Q: The target is a LytTR family transcriptional regulator from Alcanivoracaceae: MPSLTVRQDGPLTLVELPDGIDVDPAVQWRIYRQRLALFHMHGERRQHVIYRGNIGSLDMRAARFACGNDFARITAHKVIVLESALNRTFAHMMLTLNKPAFTVSTALSLEQARTRLLSELPPDAGNSPLAASVKGR

The starting nanobody is: EVQLVESGGGLVQPGGSLTLSCAASGSGIIVFRMAWYRQAPGKKRELVAGINSGGSTEYMDSVKGRFTISRDNAKNSVYLQMNSLRAEDTAVYYCAAVIFRAGTFRVYWGQGTLVTVSS

How does it sit?

A: Its CDR3 loop runs along a target strand, making backbone hydrogen bonds to Gly56, Leu58 and Met60, while binder side chains cover a target helix carrying Leu86, Thr89, Phe90 and Met93. Numbering is sequential along each chain. All structures and binding outcomes here are computer predictions, not measurements.

Q: Binder Glu58 and Arg106 form salt bridges with target Arg88 and Asp22, and Thr104 touches target Asp59. Should I prioritize aspartate in place of Glu58, with tyrosines in place of Thr104 and Arg106?

A: No, predicted binding falls sharply. No reliable pose emerges; disrupted salt bridges are a plausible cause.

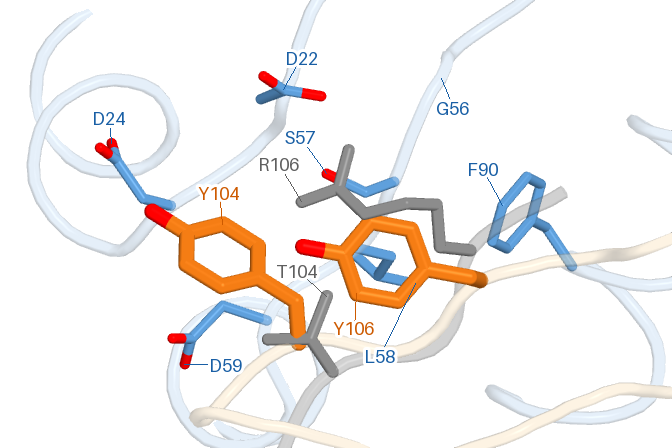
Tyrosines at 104 and 106 near target Asp22 and Asp59, with old side chains gray, new ones orange and target residues blue. Each close-up shows one of several predicted models, with close polar atoms joined by dashes; the text goes by what most predictions agree on, which may be fewer bonds.

Q: Binder Phe32 touches target Met93. Would proline there, with arginine in place of Thr104, strengthen the grip?

A: Yes, modelled binding strengthens, making this mutant the baseline. Pro32 has no steady contact, while Arg104 hydrogen-bonds to target Ser57 and pairs with Asp59. Either mutation could be responsible.

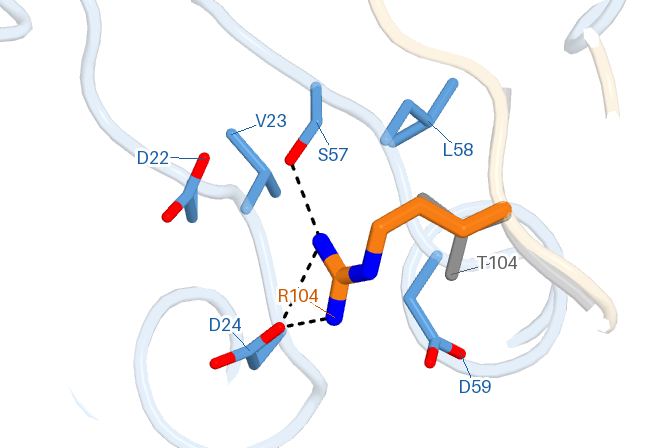
Arginine at 104 near target Ser57 and Asp59.

Q: Binder Phe105 touches target Met60, Phe90 and Met93; Val107 touches target Leu86 and Phe90. Is binding worse or better with alanine and isoleucine there, respectively, plus tyrosine in place of Pro32?

A: Better, as predicted, and all three enter the baseline. Ala105 keeps target Phe90 and Met93, Ile107 keeps valine's partners, and binder Tyr32 and Phe100 reach Met93. A smaller residue at 105 may let its neighbors settle closer.

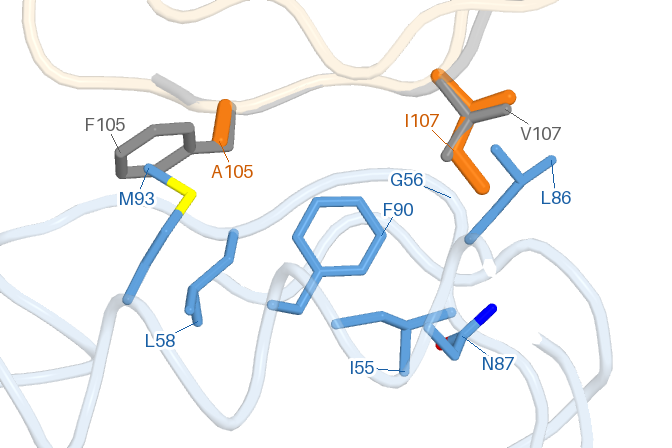
Alanine at 105 and isoleucine at 107 near target Leu86, Phe90 and Met93.

Q: Should I prioritize serine in place of Ala96, which has no steady contact, with alanine in place of Arg106, target Asp22's partner?

A: No, expected binding drops steeply. The salt bridge disappears, probably the main cost, and binder Ile107 and Trp109 lose target Phe90 and Leu86, respectively.

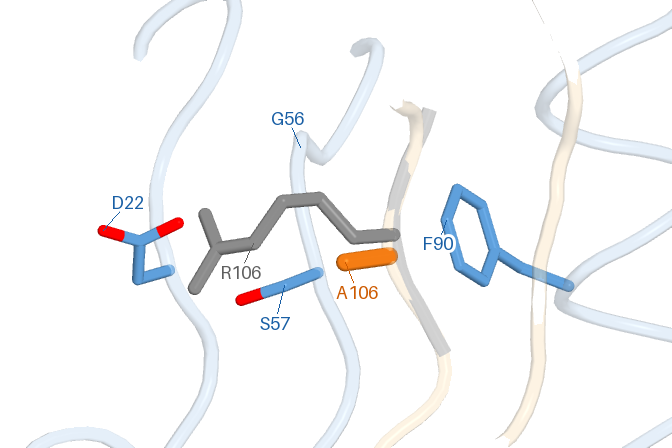
Alanine at 106 near target Asp22 and Ser57.

Q: Binder Val98 rests against target Leu86, Thr89 and Phe90. Would histidine there, with tyrosine in place of Arg104, target Asp59's partner, tighten the hold?

A: No, the predicted hold is far weaker, with no dependable pose. Histidine may be too bulky and polar for that patch.

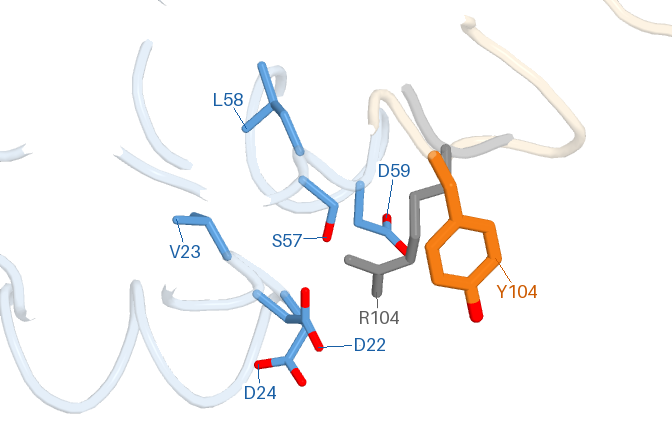
Tyrosine at 104, laid onto the earlier design's pose, near target Ser57 and Asp59.

Q: Binder Gly103 bonds to target Met60's backbone. Is binding worse or better with asparagine there and tyrosine in place of Val98?

A: Much worse in the model. Asn103 keeps the bond, and Tyr98 adds one to target Leu86's backbone. The contacts don't explain the loss.

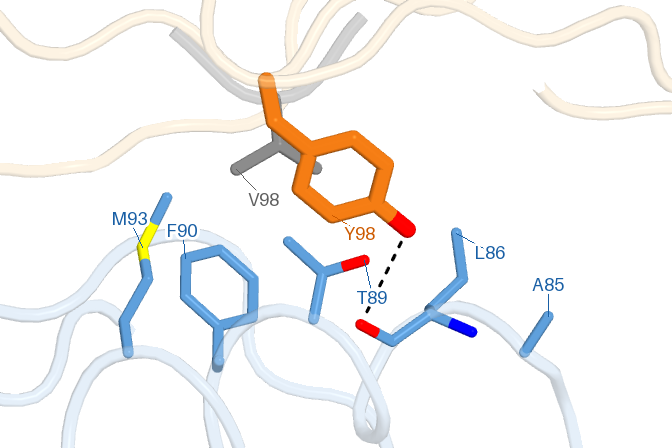
Tyrosine at 98 near target Leu86, Thr89 and Phe90.

Q: Binder Arg33 lies across target Ala85, Leu86 and Thr89, near the like-charged Arg88. Is alanine there, with glycine in place of Ala105, worth prioritizing?

A: No, computed binding falls. Ala33 reaches only target Thr89, and Gly105 keeps only its backbone bond to target Leu58. Lost packing probably outweighs any relief from repulsion.

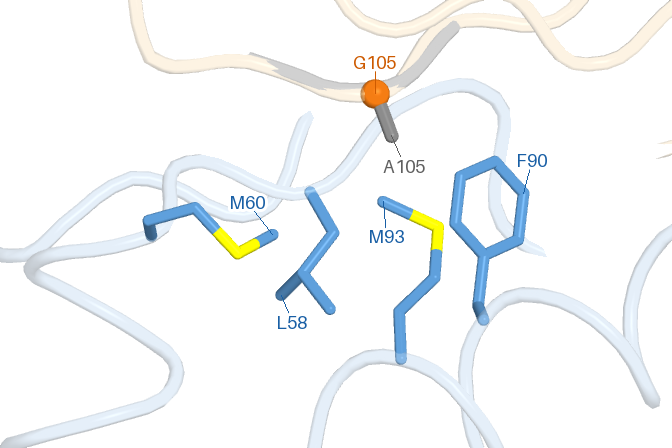
Glycine at 105 near target Leu58, Phe90 and Met93.

Q: Would leucine in place of Arg33 and valine in place of Ala105, both facing the helix, strengthen binding alongside methionine in place of the salt-bridging Arg106?

A: No, predicted binding weakens greatly. Val105 adds target Met60, but Leu33 keeps only target Thr89, and binder Phe100 leaves Met93. Neutral Met106 cannot pair with target Asp22, which likely contributes.

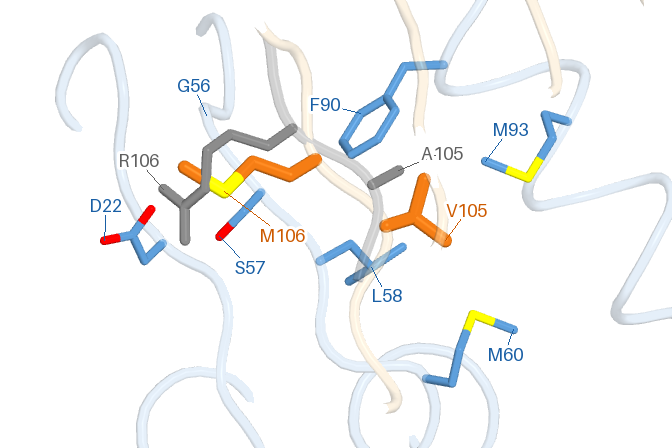
Valine at 105 and methionine at 106 near target Asp22, Met60 and Phe90.

Q: Binder Val98 and Ala105 both touch target Phe90. Is binding worse or better with isoleucine and methionine, respectively?

A: Worse, by prediction. Ile98 loses Phe90, and Met105 gains no partners, suggesting extra bulk fits poorly here.

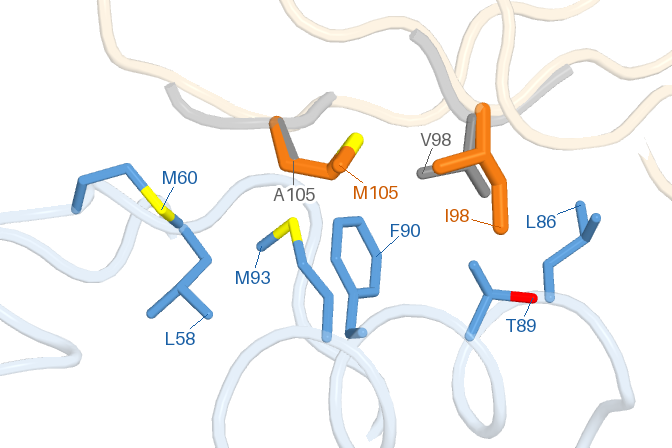
Isoleucine at 98 and methionine at 105 near target Thr89, Phe90 and Met93.

Q: Should I favor tyrosine in place of Arg33 and methionine in place of Val98, both touching target Leu86, plus glycine in place of Ala96?

A: No, modelled binding falls a long way. Tyr33 keeps arginine's packing partners and Gly96 grazes Leu86, but Met98 trades Leu86 for target Met93, perhaps because it is too long.

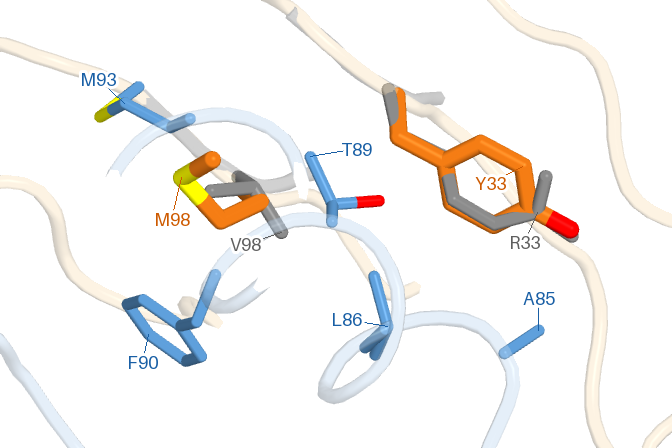
Tyrosine at 33 and methionine at 98 near target Leu86, Thr89 and Met93.

Q: Binder Tyr32 touches target Met93. Would glutamate there, with histidine in place of the salt-bridging Arg106, improve the grip?

A: No, the expected grip is far weaker, and the pose is uncertain. Short, mostly neutral histidine probably serves target Asp22 poorly, and glutamate is an unlikely match for methionine.

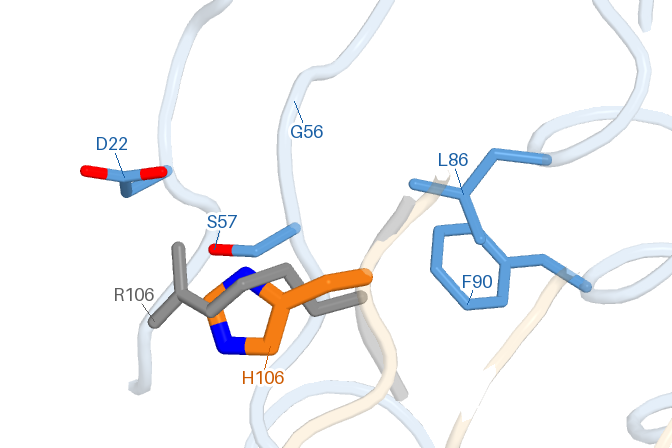
Histidine at 106 near target Asp22 and Ser57.

Q: Is binding worse or better with phenylalanines in place of Tyr32 and Ile107, both against the helix, and valine in place of Glu58, target Arg88's partner?

A: Far worse, the model predicts. Both rings keep their predecessors' contacts, but the salt bridge goes and binder Phe100 leaves target Met93. The lost charge pair may be the main cost.

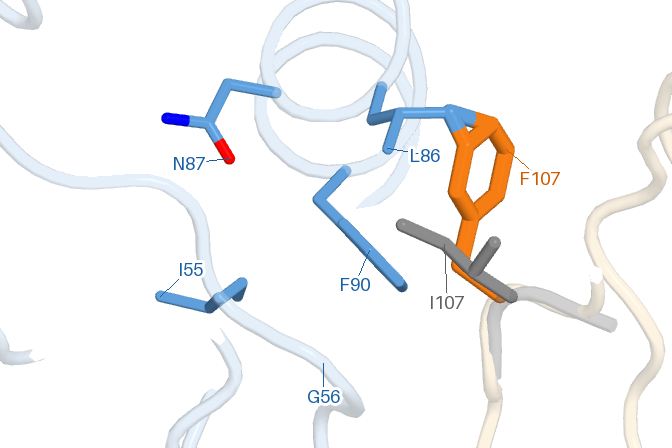
Phenylalanine at 107 near target Gly56, Leu86 and Phe90.

Q: Binder Arg104 and Arg106 pair with target Asp59 and Asp22. Should I prioritize tyrosine and glutamate there, respectively?

A: No, predicted binding plunges, leaving no trustworthy pose. Glu106 would probably repel target Asp22.

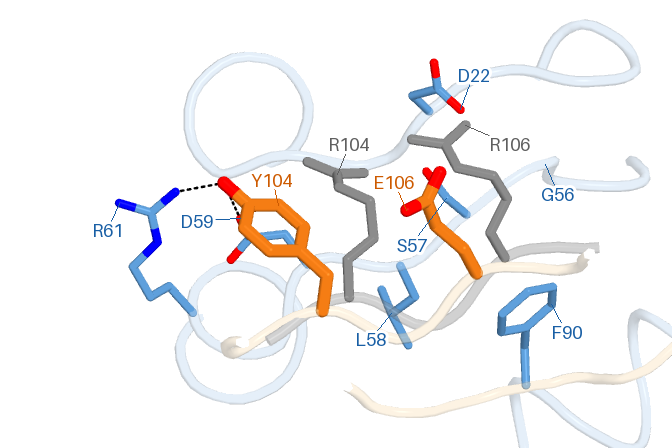
Tyrosine at 104 and glutamate at 106 near target Asp22 and Asp59.

Q: Binder Ser53 has no steady contact, while Arg104 engages target Ser57 and Asp59. Would leucine in place of Ser53 and threonine in place of Arg104 strengthen binding?

A: Yes, computed binding strengthens, and this becomes the baseline. Leu53 makes no lasting contact, and Thr104 simply touches target Asp59. The contacts don't explain the gain, but that salt bridge appears dispensable.

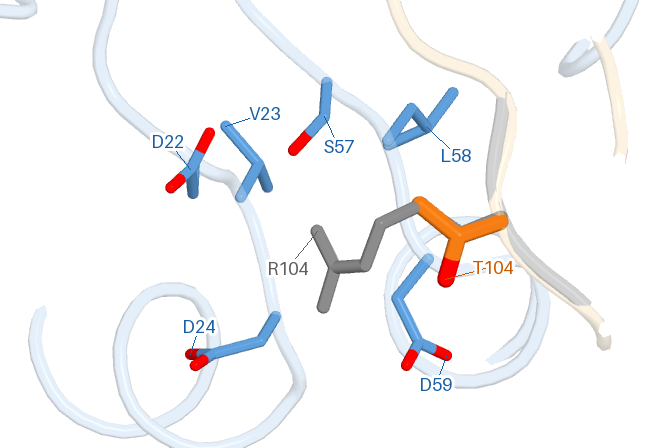
Threonine at 104 near target Ser57 and Asp59.

Q: Binder Gly103 and Ala105 both bond to the target strand. Is binding worse or better with arginine and valine, respectively?

A: Much worse in the prediction. The bonds persist, but Arg103 sits near target Arg61, and binder Arg33 loses its helix packing. Charge repulsion may contribute.

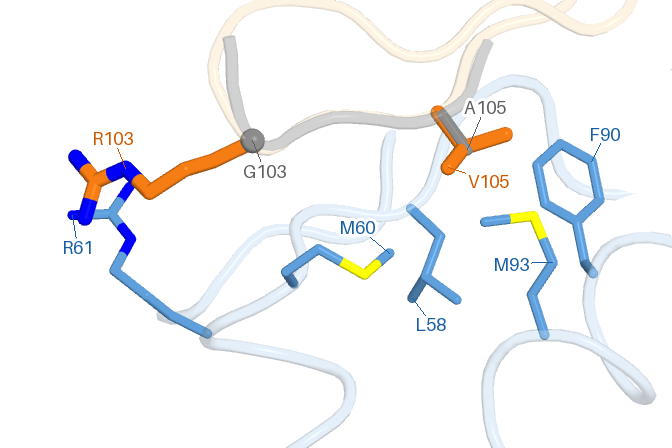
Arginine at 103 and valine at 105 near target Met60, Arg61 and Phe90.

Q: Binder Ile107 bonds to target Gly56 and touches Leu86 and Phe90. Should I prioritize asparagine there, with leucine in place of Gly103 and tryptophan in place of Ala105?

A: No, expected binding falls heavily. Asn107 swaps all three partners for target Ala85, Trp105 spreads along the strand, and binder Arg33 and Tyr37 lose target Leu86. Added bulk and polarity may displace the binder.

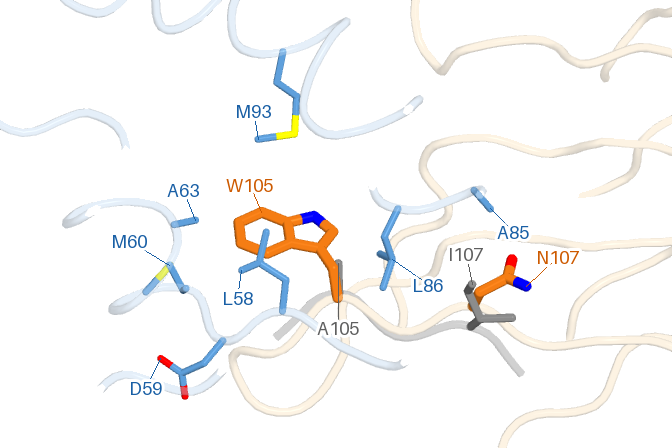
Tryptophan at 105 and asparagine at 107 near target Leu58, Met60 and Ala85.

Q: Binder Ala96 now touches target Leu86. Would tyrosine there, with asparagine in place of the strand-bonding Gly103, tighten the grip?

A: No, the modelled grip weakens greatly, with no convincing pose. Tyrosine may crowd Leu86, and the loop may need glycine's flexibility.

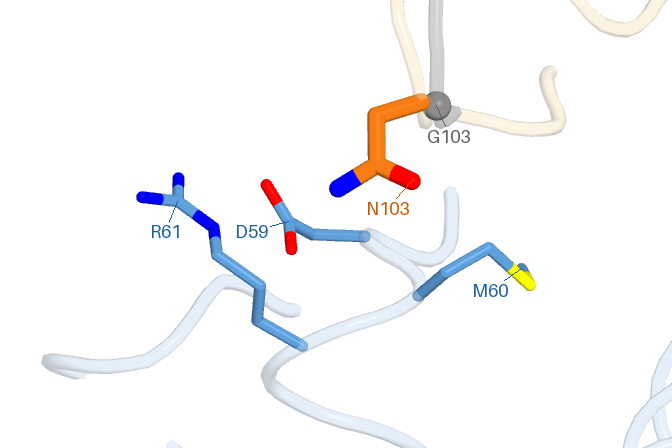
Asparagine at 103 near target Asp59, Met60 and Arg61.

Q: Is binding worse or better with lysine in place of Arg33 and serine in place of Ala105, both against the helix?

A: Worse, as modelled. Ser105 keeps alanine's contacts, while Lys33 retains only target Thr89. Reduced packing or a hydroxyl among nonpolar neighbors could explain it.

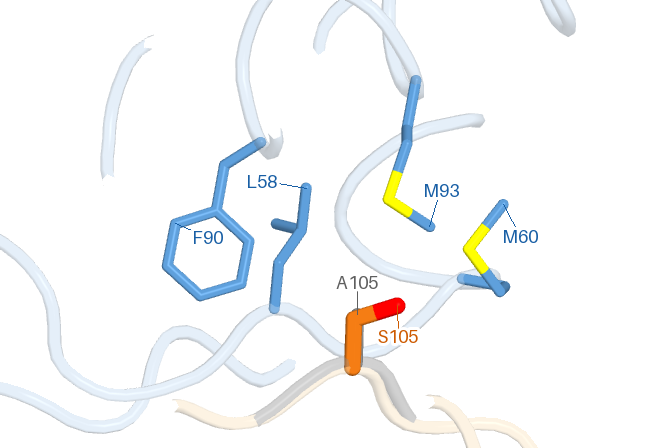
Serine at 105 near target Leu58, Phe90 and Met93.

Q: Which design comes out best overall?

A: The one with tyrosine in place of Phe32, leucine in place of Ser53, alanine in place of Phe105 and isoleucine in place of Val107. It is predicted to bind far better than the start, with a confidently modelled interface: EVQLVESGGGLVQPGGSLTLSCAASGSGIIVYRMAWYRQAPGKKRELVAGINLGGSTEYMDSVKGRFTISRDNAKNSVYLQMNSLRAEDTAVYYCAAVIFRAGTARIYWGQGTLVTVSS

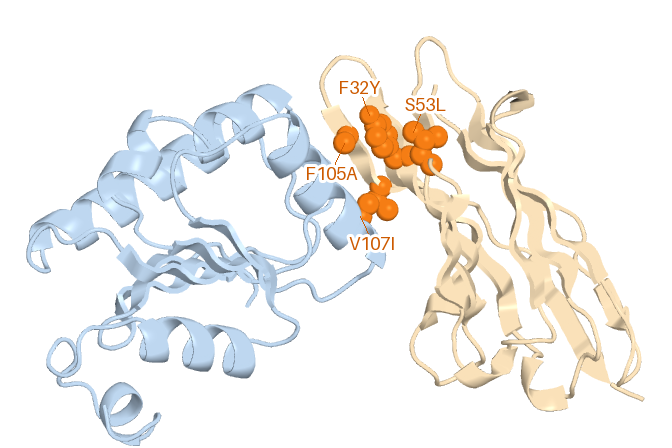
The final complex, target pale blue and binder pale orange, with side chains that differ from the start as orange spheres.

Q: What does this target want from a binder?

A: The predictions favor backbone pairing from binder positions 103, 105 and 107 to the target strand, with glycine at 103. Against the helix they favor compact nonpolar side chains, namely binder Ala96, Val98, Ala105 and Ile107, with the long Arg33 alongside and the rings of Tyr32 and Phe100 on target Met93. They also favor two salt bridges, binder Arg106 to target Asp22 and binder Glu58 to target Arg88.

Every mutant combines mutations, so these individual preferences are inferences. Together, the predictions argue against removing either salt bridge, enlarging binder positions 96, 98 or 103, moving away from alanine at 105, or putting a polar side chain at 107.